Researcher: The target is the mRNA interferase YafQ, from Pseudomonadota: MNSKQKKAKLPRKSDHTKQFEKDWVSLSHSGRYDMRALKNTMQLLTANDEPLPAEYKDHELNGEWADHRECHVGGDFLLIYRADDKEVVFVRAGTHSELF

The starting design is a 79-residue minibinder: DEQEEISENQLFLIFLNLYRGSDNDPEEMLAVLEKVKKEAAEMAKKADGESAEEFSEFIAFVEMLIARIRRVMEEEKKQ

Predicted starting complex, target first:
Amino acid sequence: MNSKQKKAKLPRKSDHTKQFEKDWVSLSHSGRYDMRALKNTMQLLTANDEPLPAEYKDHELNGEWADHRECHVGGDFLLIYRADDKEVVFVRAGTHSELF
Amino acid sequence: DEQEEISENQLFLIFLNLYRGSDNDPEEMLAVLEKVKKEAAEMAKKADGESAEEFSEFIAFVEMLIARIRRVMEEEKKQ
Repeated sequence: MNSKQKKAKLPRKSDHTKQFEKDWVSLSHSGRYDMRALKNTMQLLTANDEPLPAEYKDHELNGEWADHRECHVGGDFLLIYRADDKEVVFVRAGTHSELF
Repeated sequence: DEQEEISENQLFLIFLNLYRGSDNDPEEMLAVLEKVKKEAAEMAKKADGESAEEFSEFIAFVEMLIARIRRVMEEEKKQ
């Protein structure tokens, strides 16, 4: 009774932008950001077993950010990404004011 | 007394750069993941406190990816 419910699927492939890598290095060196929470969020998106929990407030962006999604890693700390069933691309991470 | 050491945040970024390089080939993806897990396990032996916990979490994530990919490959062989 359980084969189709827990049928394995490939995790997403991941990629990231050059700006995301710069964001990562900056956030890591700052010491003021919950990098563990950011990594946990990225792990959930890569595994793609279930939708992000509701507290992440995951949603689509509009306008110049069409085809991107935003979620709240914690407080004012955001992750901007693109994803479909097979790939996730990490685009930006930072506070709302830094990103917008 | 001082040993070679990188932070878990640095290891995670290295993982991201290696994982992005796999090209839709599950066997290549597995090879990358096994190598990253081995390196993380060696770093975990030298770590303590909060660092050891972060390495353990990373290793568990990589093991989950490996297991998932292997199960998909095995199910496809039953075709």

How does it sit?

Modeller: Every structure and binding outcome here is a computed prediction, with nothing measured. On the binder's first helix, F12, L13 and L16 cover a patch around the target's W24 and M42, while Y19 and R20 reach its strand at K13 to H16. The third helix pairs glutamates with the target's R36 and K39, then runs past its T46 and A47 to the loop at A8 to P11.

Researcher: The first step is L13M/F61Y. L13 rests on the target's E21 and W24, and F61 on its Q43 and T46. What happens?

Modeller: Predicted binding is about the same, so the starting design remains the current lead. M13 extends to the target's H16 and F20, but Y61 loses T46, and the binder's L16 and Y19 give up some packing. Gains and losses may cancel.

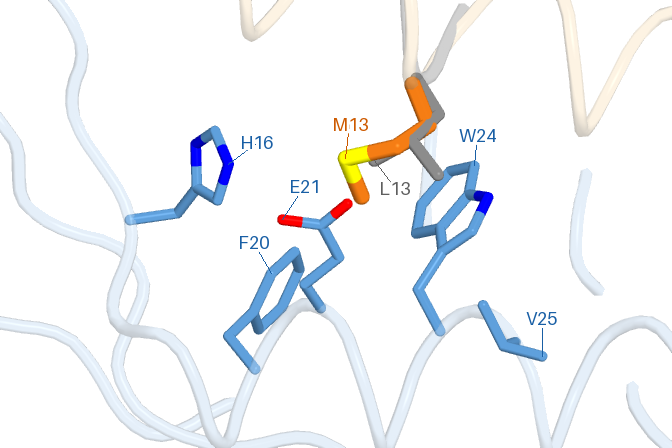
L13M beside the target's H16, F20, E21 and W24, with the old side chain gray, the new one orange and target residues blue. Each close-up shows one of several predicted models, with close polar atoms joined by dashes; the text goes by what most predictions agree on, which may be fewer bonds.

Researcher: What about E8W/E57W? These glutamates form salt bridges with the target's K39 and R36, respectively.

Modeller: That design is predicted to bind far more weakly and is set aside. Both tryptophans lie against K39, and W57 also meets the target's Q43. Bulky neutral rings probably suit this positively charged stretch poorly.

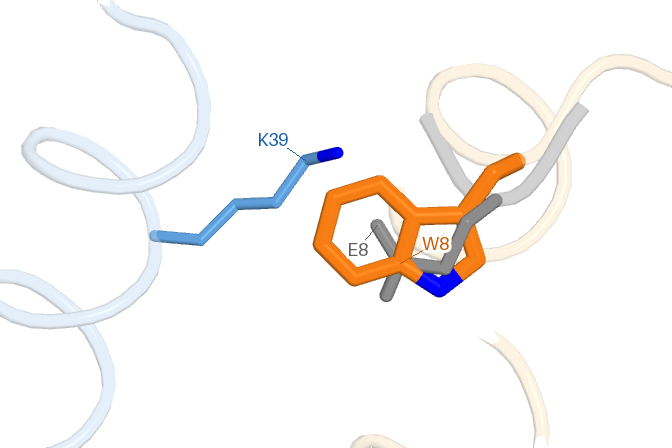
E8W next to the target's K39.

Researcher: Now Y19L/R68L. Y19 hydrogen-bonds to the target's R12 backbone and lies against K13, S14 and T46. R68 bonds to its K9 and A47 backbones, touches K9 and P11, and pairs with D49.

Modeller: The pair is predicted to bind more weakly, so neither stays. L19 has no lasting contact, and L68 keeps only P11. Leucine is shorter and its side chain cannot hydrogen-bond, which could matter at either site.

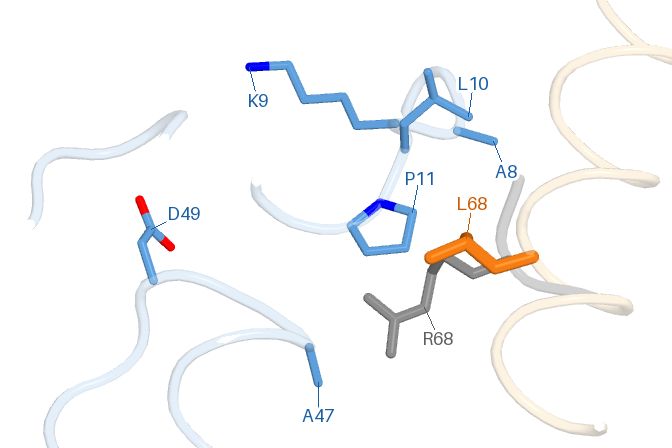
R68L among the target's K9, P11, A47 and D49.

Researcher: And F12H/E54I? F12 sits among the target's W24, K39, M42 and Q43, and E54 pairs with K39.

Modeller: This too is predicted to bind more weakly, and is dropped. H12 retains just W24 and K39, I54 falls out of contact, and the binder's E8 also loses K39. A smaller, more polar ring and the missing salt bridges are both plausible causes.

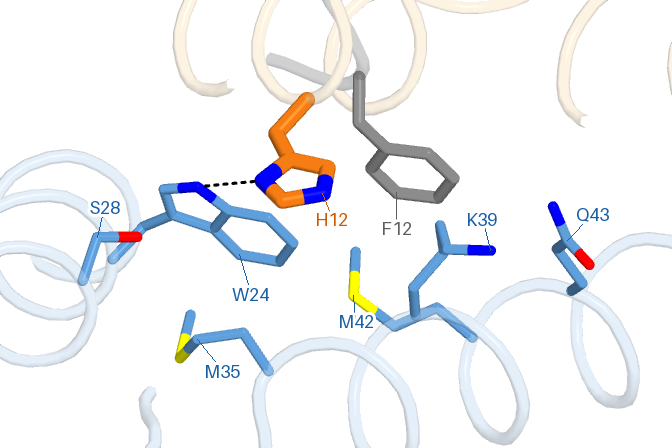
F12H with the target's W24, K39, M42 and Q43.

Researcher: How does N9Y/L65V fare? N9 makes hydrogen bonds with the target's W24 and K39, and L65 touches its P11.

Modeller: It is predicted to bind far more weakly, leaving the current lead in place. No reliable arrangement of the complex emerges, so contacts cannot explain the result. Tyrosine might be too large there, and valine favors helices less than leucine does.

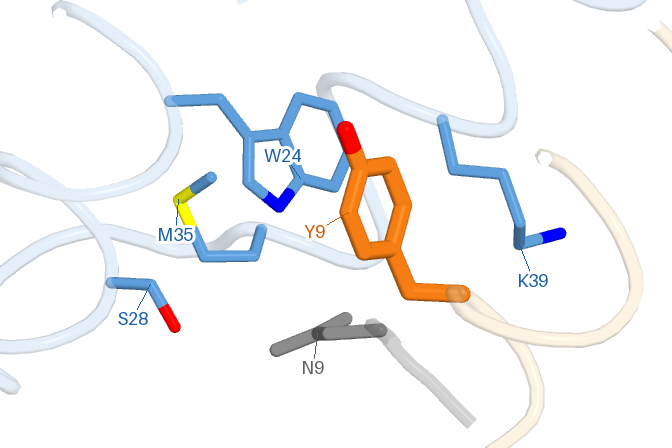
N9Y near the target's W24, S28, M35 and K39.

Researcher: F12M/E54T returns to the ring beside the target's W24 and M42, and the glutamate paired with its K39.

Modeller: The design is predicted to bind more weakly and is not kept. M12 holds W24, K39 and M42 but misses Q43, while T54 only grazes the target's R36 and K39. Methionine may fill the site less well, though the lost charge could equally be responsible.

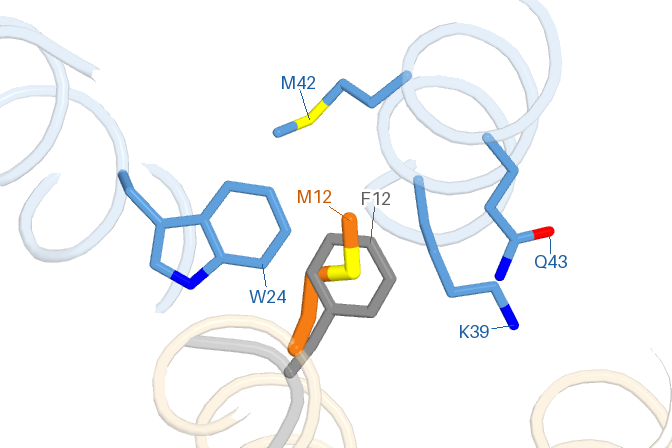
F12M against the target's W24, K39, M42 and Q43.

Researcher: Next is L13F/A60T. L13 lies on the target's E21 and W24, while A60 makes no regular contact.

Modeller: This one is predicted to bind more tightly and becomes the current lead. F13 has the same partners, T60 stays off the target, and the binder's N9 loses its bond to W24. A broad ring may cover the tryptophan better, but an indirect effect of T60 cannot be excluded.

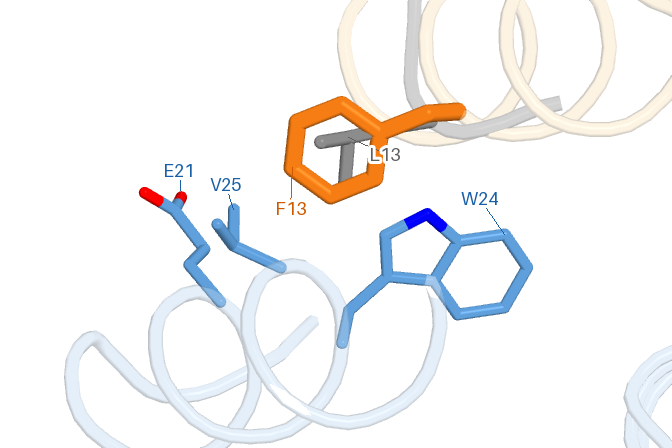
L13F beside the target's E21, W24 and V25.

Researcher: What does N17Q/R20E do? Both residues hydrogen-bond to the target's H16. R20 also rests on D15 and H16 and forms salt bridges with D15 and E21.

Modeller: It is predicted to bind far more weakly, and both replacements are discarded. Q17 hardly reaches H16. E20 still bonds to it, but puts a negative charge beside D15, so repulsion probably takes the place of attraction.

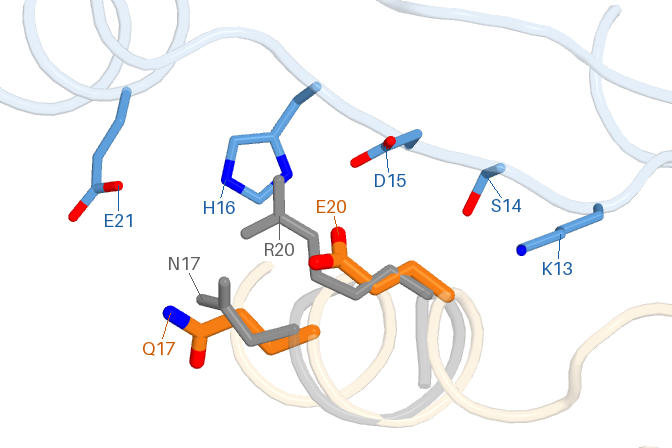
R20E and N17Q facing the target's D15, H16 and E21.

Researcher: Then F12W/R68Y. F12 occupies the site by the target's W24 and M42, and R68 now engages its A47 backbone and D49.

Modeller: The current lead stays, as this variant is predicted to bind far more weakly. Its placement on the target is too uncertain to read contacts from. Tryptophan could overfill the site, and tyrosine lacks the charge to pair with D49, but these are guesses.

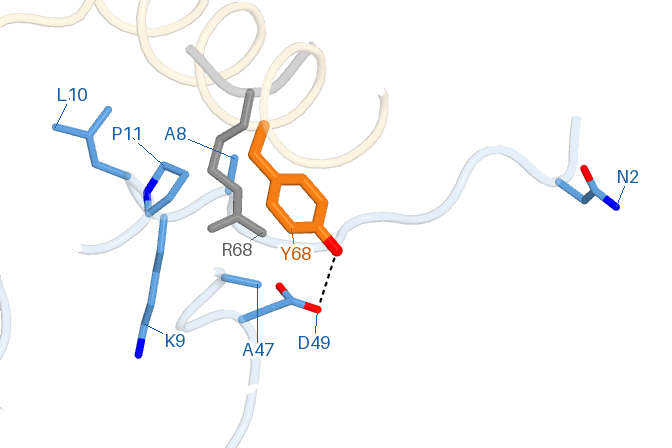
R68Y near the target's K9, P11, A47 and D49.

Researcher: What of Y19M/E53L? Y19 bonds to the target's R12 backbone and touches K13 and T46, and E53 pairs with its R36.

Modeller: The result is predicted to bind far more weakly and is left behind. M19 merely brushes the target's K13 and S14, L53 scarcely meets R36, and the binder's R20 loses part of its hold on H16. Removing polar anchors from both helices probably loosens the fit.

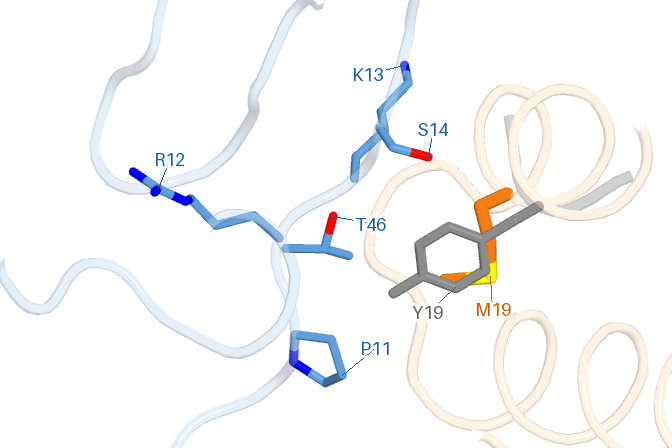
Y19M alongside the target's R12, K13, S14 and T46.

Researcher: Consider A67Y/I69Y. A67 has no stable partner on the target, and I69 sits against its L10 and P11.

Modeller: Together they are predicted to bind more weakly, so neither carries forward. Y67 finds no partner and Y69 keeps the same ones, while the binder's N24 and L65 lose packing on the target's K13 and A47. The extra bulk may displace neighbors.

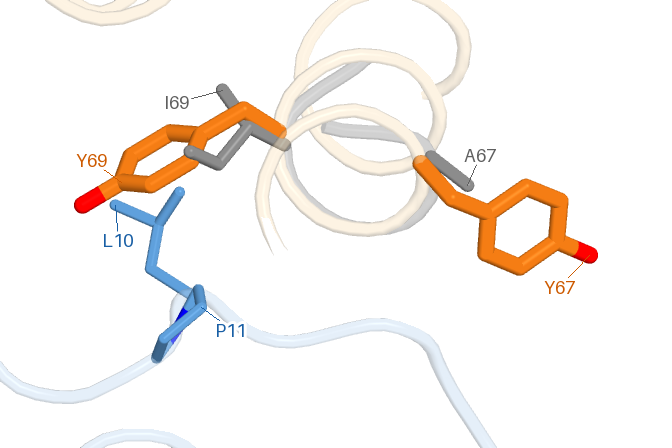
I69Y and A67Y with the target's L10 and P11.

Researcher: E8P/E57D changes the glutamates that pair with the target's K39 and R36. How does that go?

Modeller: It is predicted to bind more tightly, making it the current lead. D57 preserves the R36 bridge, P8 hardly touches K39, and the binder's M29 gains the target's K13. The bridge from position 8 therefore seems dispensable. Proline near the start of a helix might alter its seating, but the contacts offer no clear explanation.

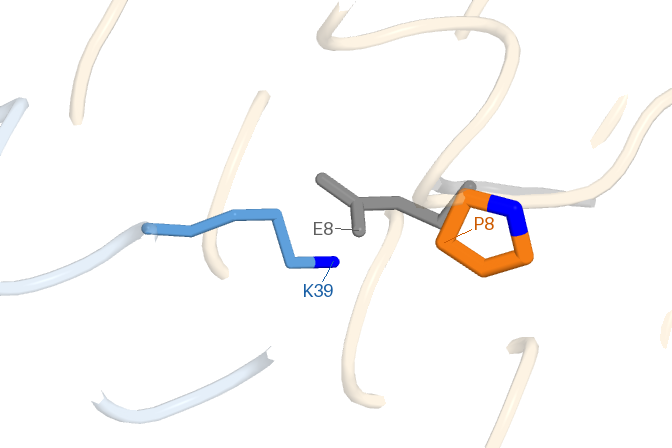
E8P next to the target's K39.

Researcher: And N9V/R20Q? N9 hydrogen-bonds to the target's K39, while R20 holds its D15, H16 and E21.

Modeller: This combination is predicted to bind far more weakly and is dropped. V9 leans on the target's W24 instead. Q20 touches K13 and D15 without any salt bridge, and the binder's N17 loses its bond to H16. Since neither glutamate nor glutamine has served at 20, positive charge probably matters, although each came with another replacement.

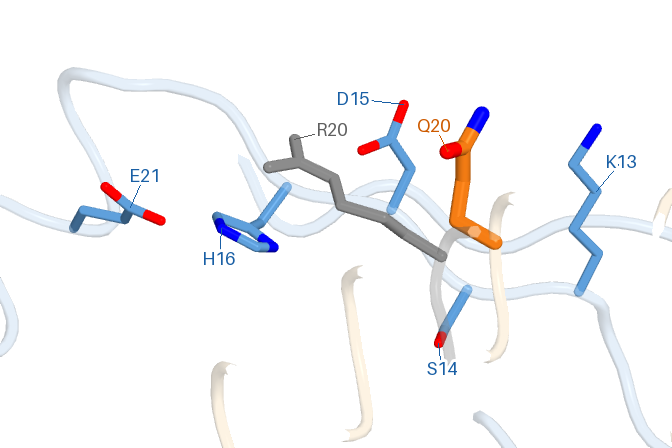
R20Q by the target's K13, D15, H16 and E21.

Researcher: What happens with S22T/L65Q? S22 has no persistent target contact, and L65 lies against the target's P11 and A47.

Modeller: The new design is predicted to bind more tightly and takes over as the current lead. T22 remains out of contact and Q65 keeps both partners, while the binder's R68 trades packing on the target's K9 for a bond to its backbone. Glutamine may offer similar packing with a tip better suited to polar surroundings, though either replacement could be responsible.

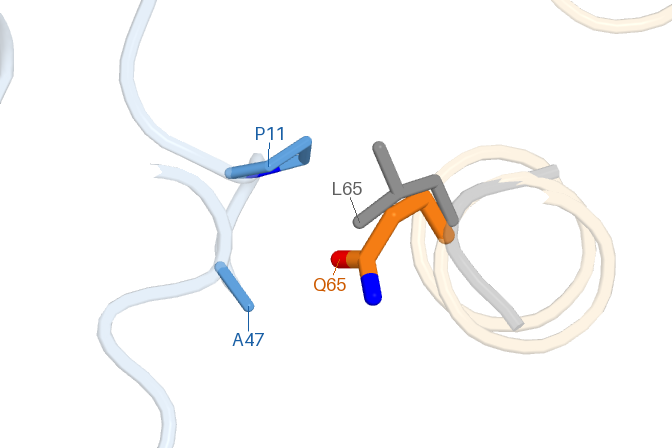
L65Q against the target's P11 and A47.

Researcher: Now F13L/I69F. F13 covers the target's E21 and W24, and I69 its L10 and P11.

Modeller: That is predicted to bind far more weakly, so F13 and I69 stay. L13 touches only W24. F69 keeps its partners, but the binder's P26 and M29 lose the target's L10 and K13. This fits the earlier hints that a ring helps at 13 and crowds at 69, without separating them.

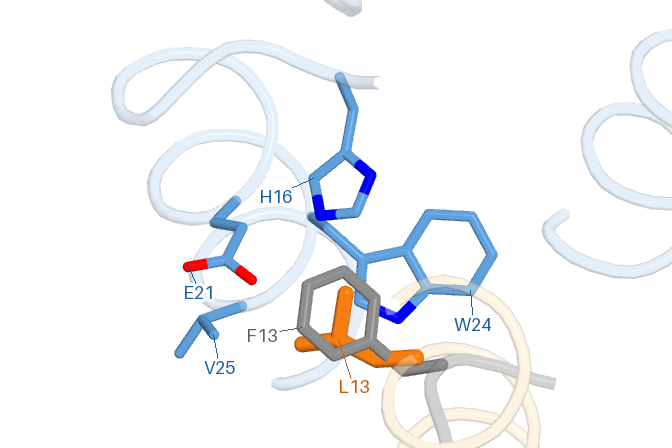
F13L beside the target's E21 and W24.

Researcher: How about E54D/R71Q? E54 rests on the target's R36 and pairs with K39, and R71 touches its A8.

Modeller: Predicted binding is essentially unchanged, and the current lead is retained. D54 and Q71 keep those contacts, and the binder's D57 adds a hydrogen bond to the target's N40. A shorter acid apparently suffices at 54.

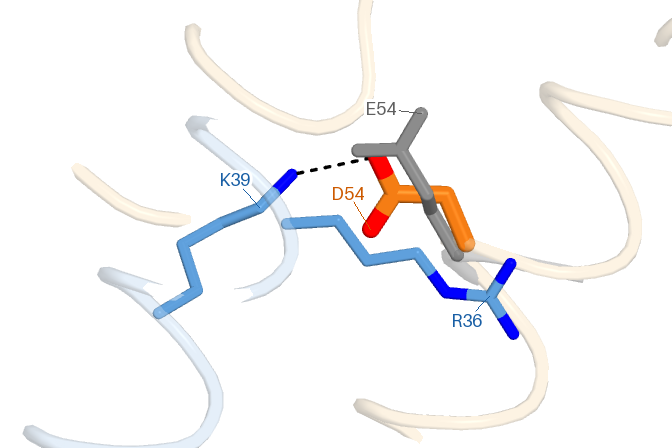
E54D with the target's R36 and K39.

Researcher: Which design comes out best overall?

Modeller: The one carrying E8P/L13F/S22T/E57D/A60T/L65Q. It is predicted to bind far more tightly than the start, with a confidently modelled interface.

Its sequence is: DEQEEISPNQLFFIFLNLYRGTDNDPEEMLAVLEKVKKEAAEMAKKADGESAEEFSDFITFVEMQIARIRRVMEEEKKQ

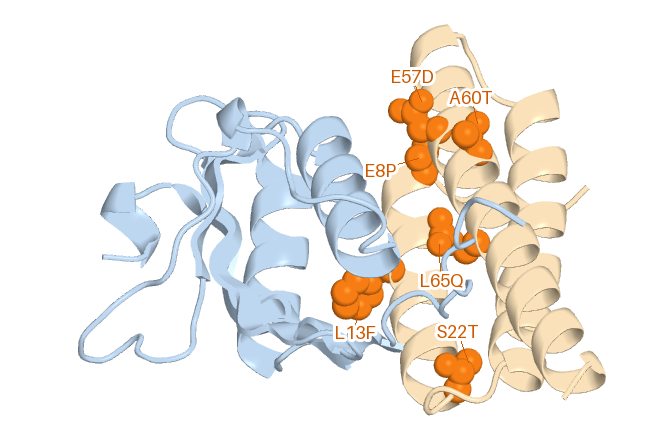
The whole final complex, with the target pale blue, the binder pale orange and side chains that differ from the start as orange spheres.

Researcher: So what does this target want from a binder?

Modeller: With the caution that every replacement came in a pair, the predictions favor phenylalanines at binder positions 12 and 13 around the target's W24, with L16 on its M42. Along the target's strand, they favor Y19, combining a ring with a backbone hydrogen bond, and a positive R20 facing D15 and E21, supported by N17 at H16.

The target's R36 and K39 are best met by acids at binder positions 53, 54 and 57 and a small polar N9, while position 8 needs no charge. Toward the target's A8 to P11 loop and A47, the favored binder residues are Q65, R68 for backbone hydrogen bonds, and the compact hydrophobic I69 and V72.

The predictions argue against resizing F12, removing the charge from R20 or the acids on the third helix, swapping Y19 or R68 for plain hydrophobic chains, and putting bulky rings at 8, 9, 57, 68 or 69.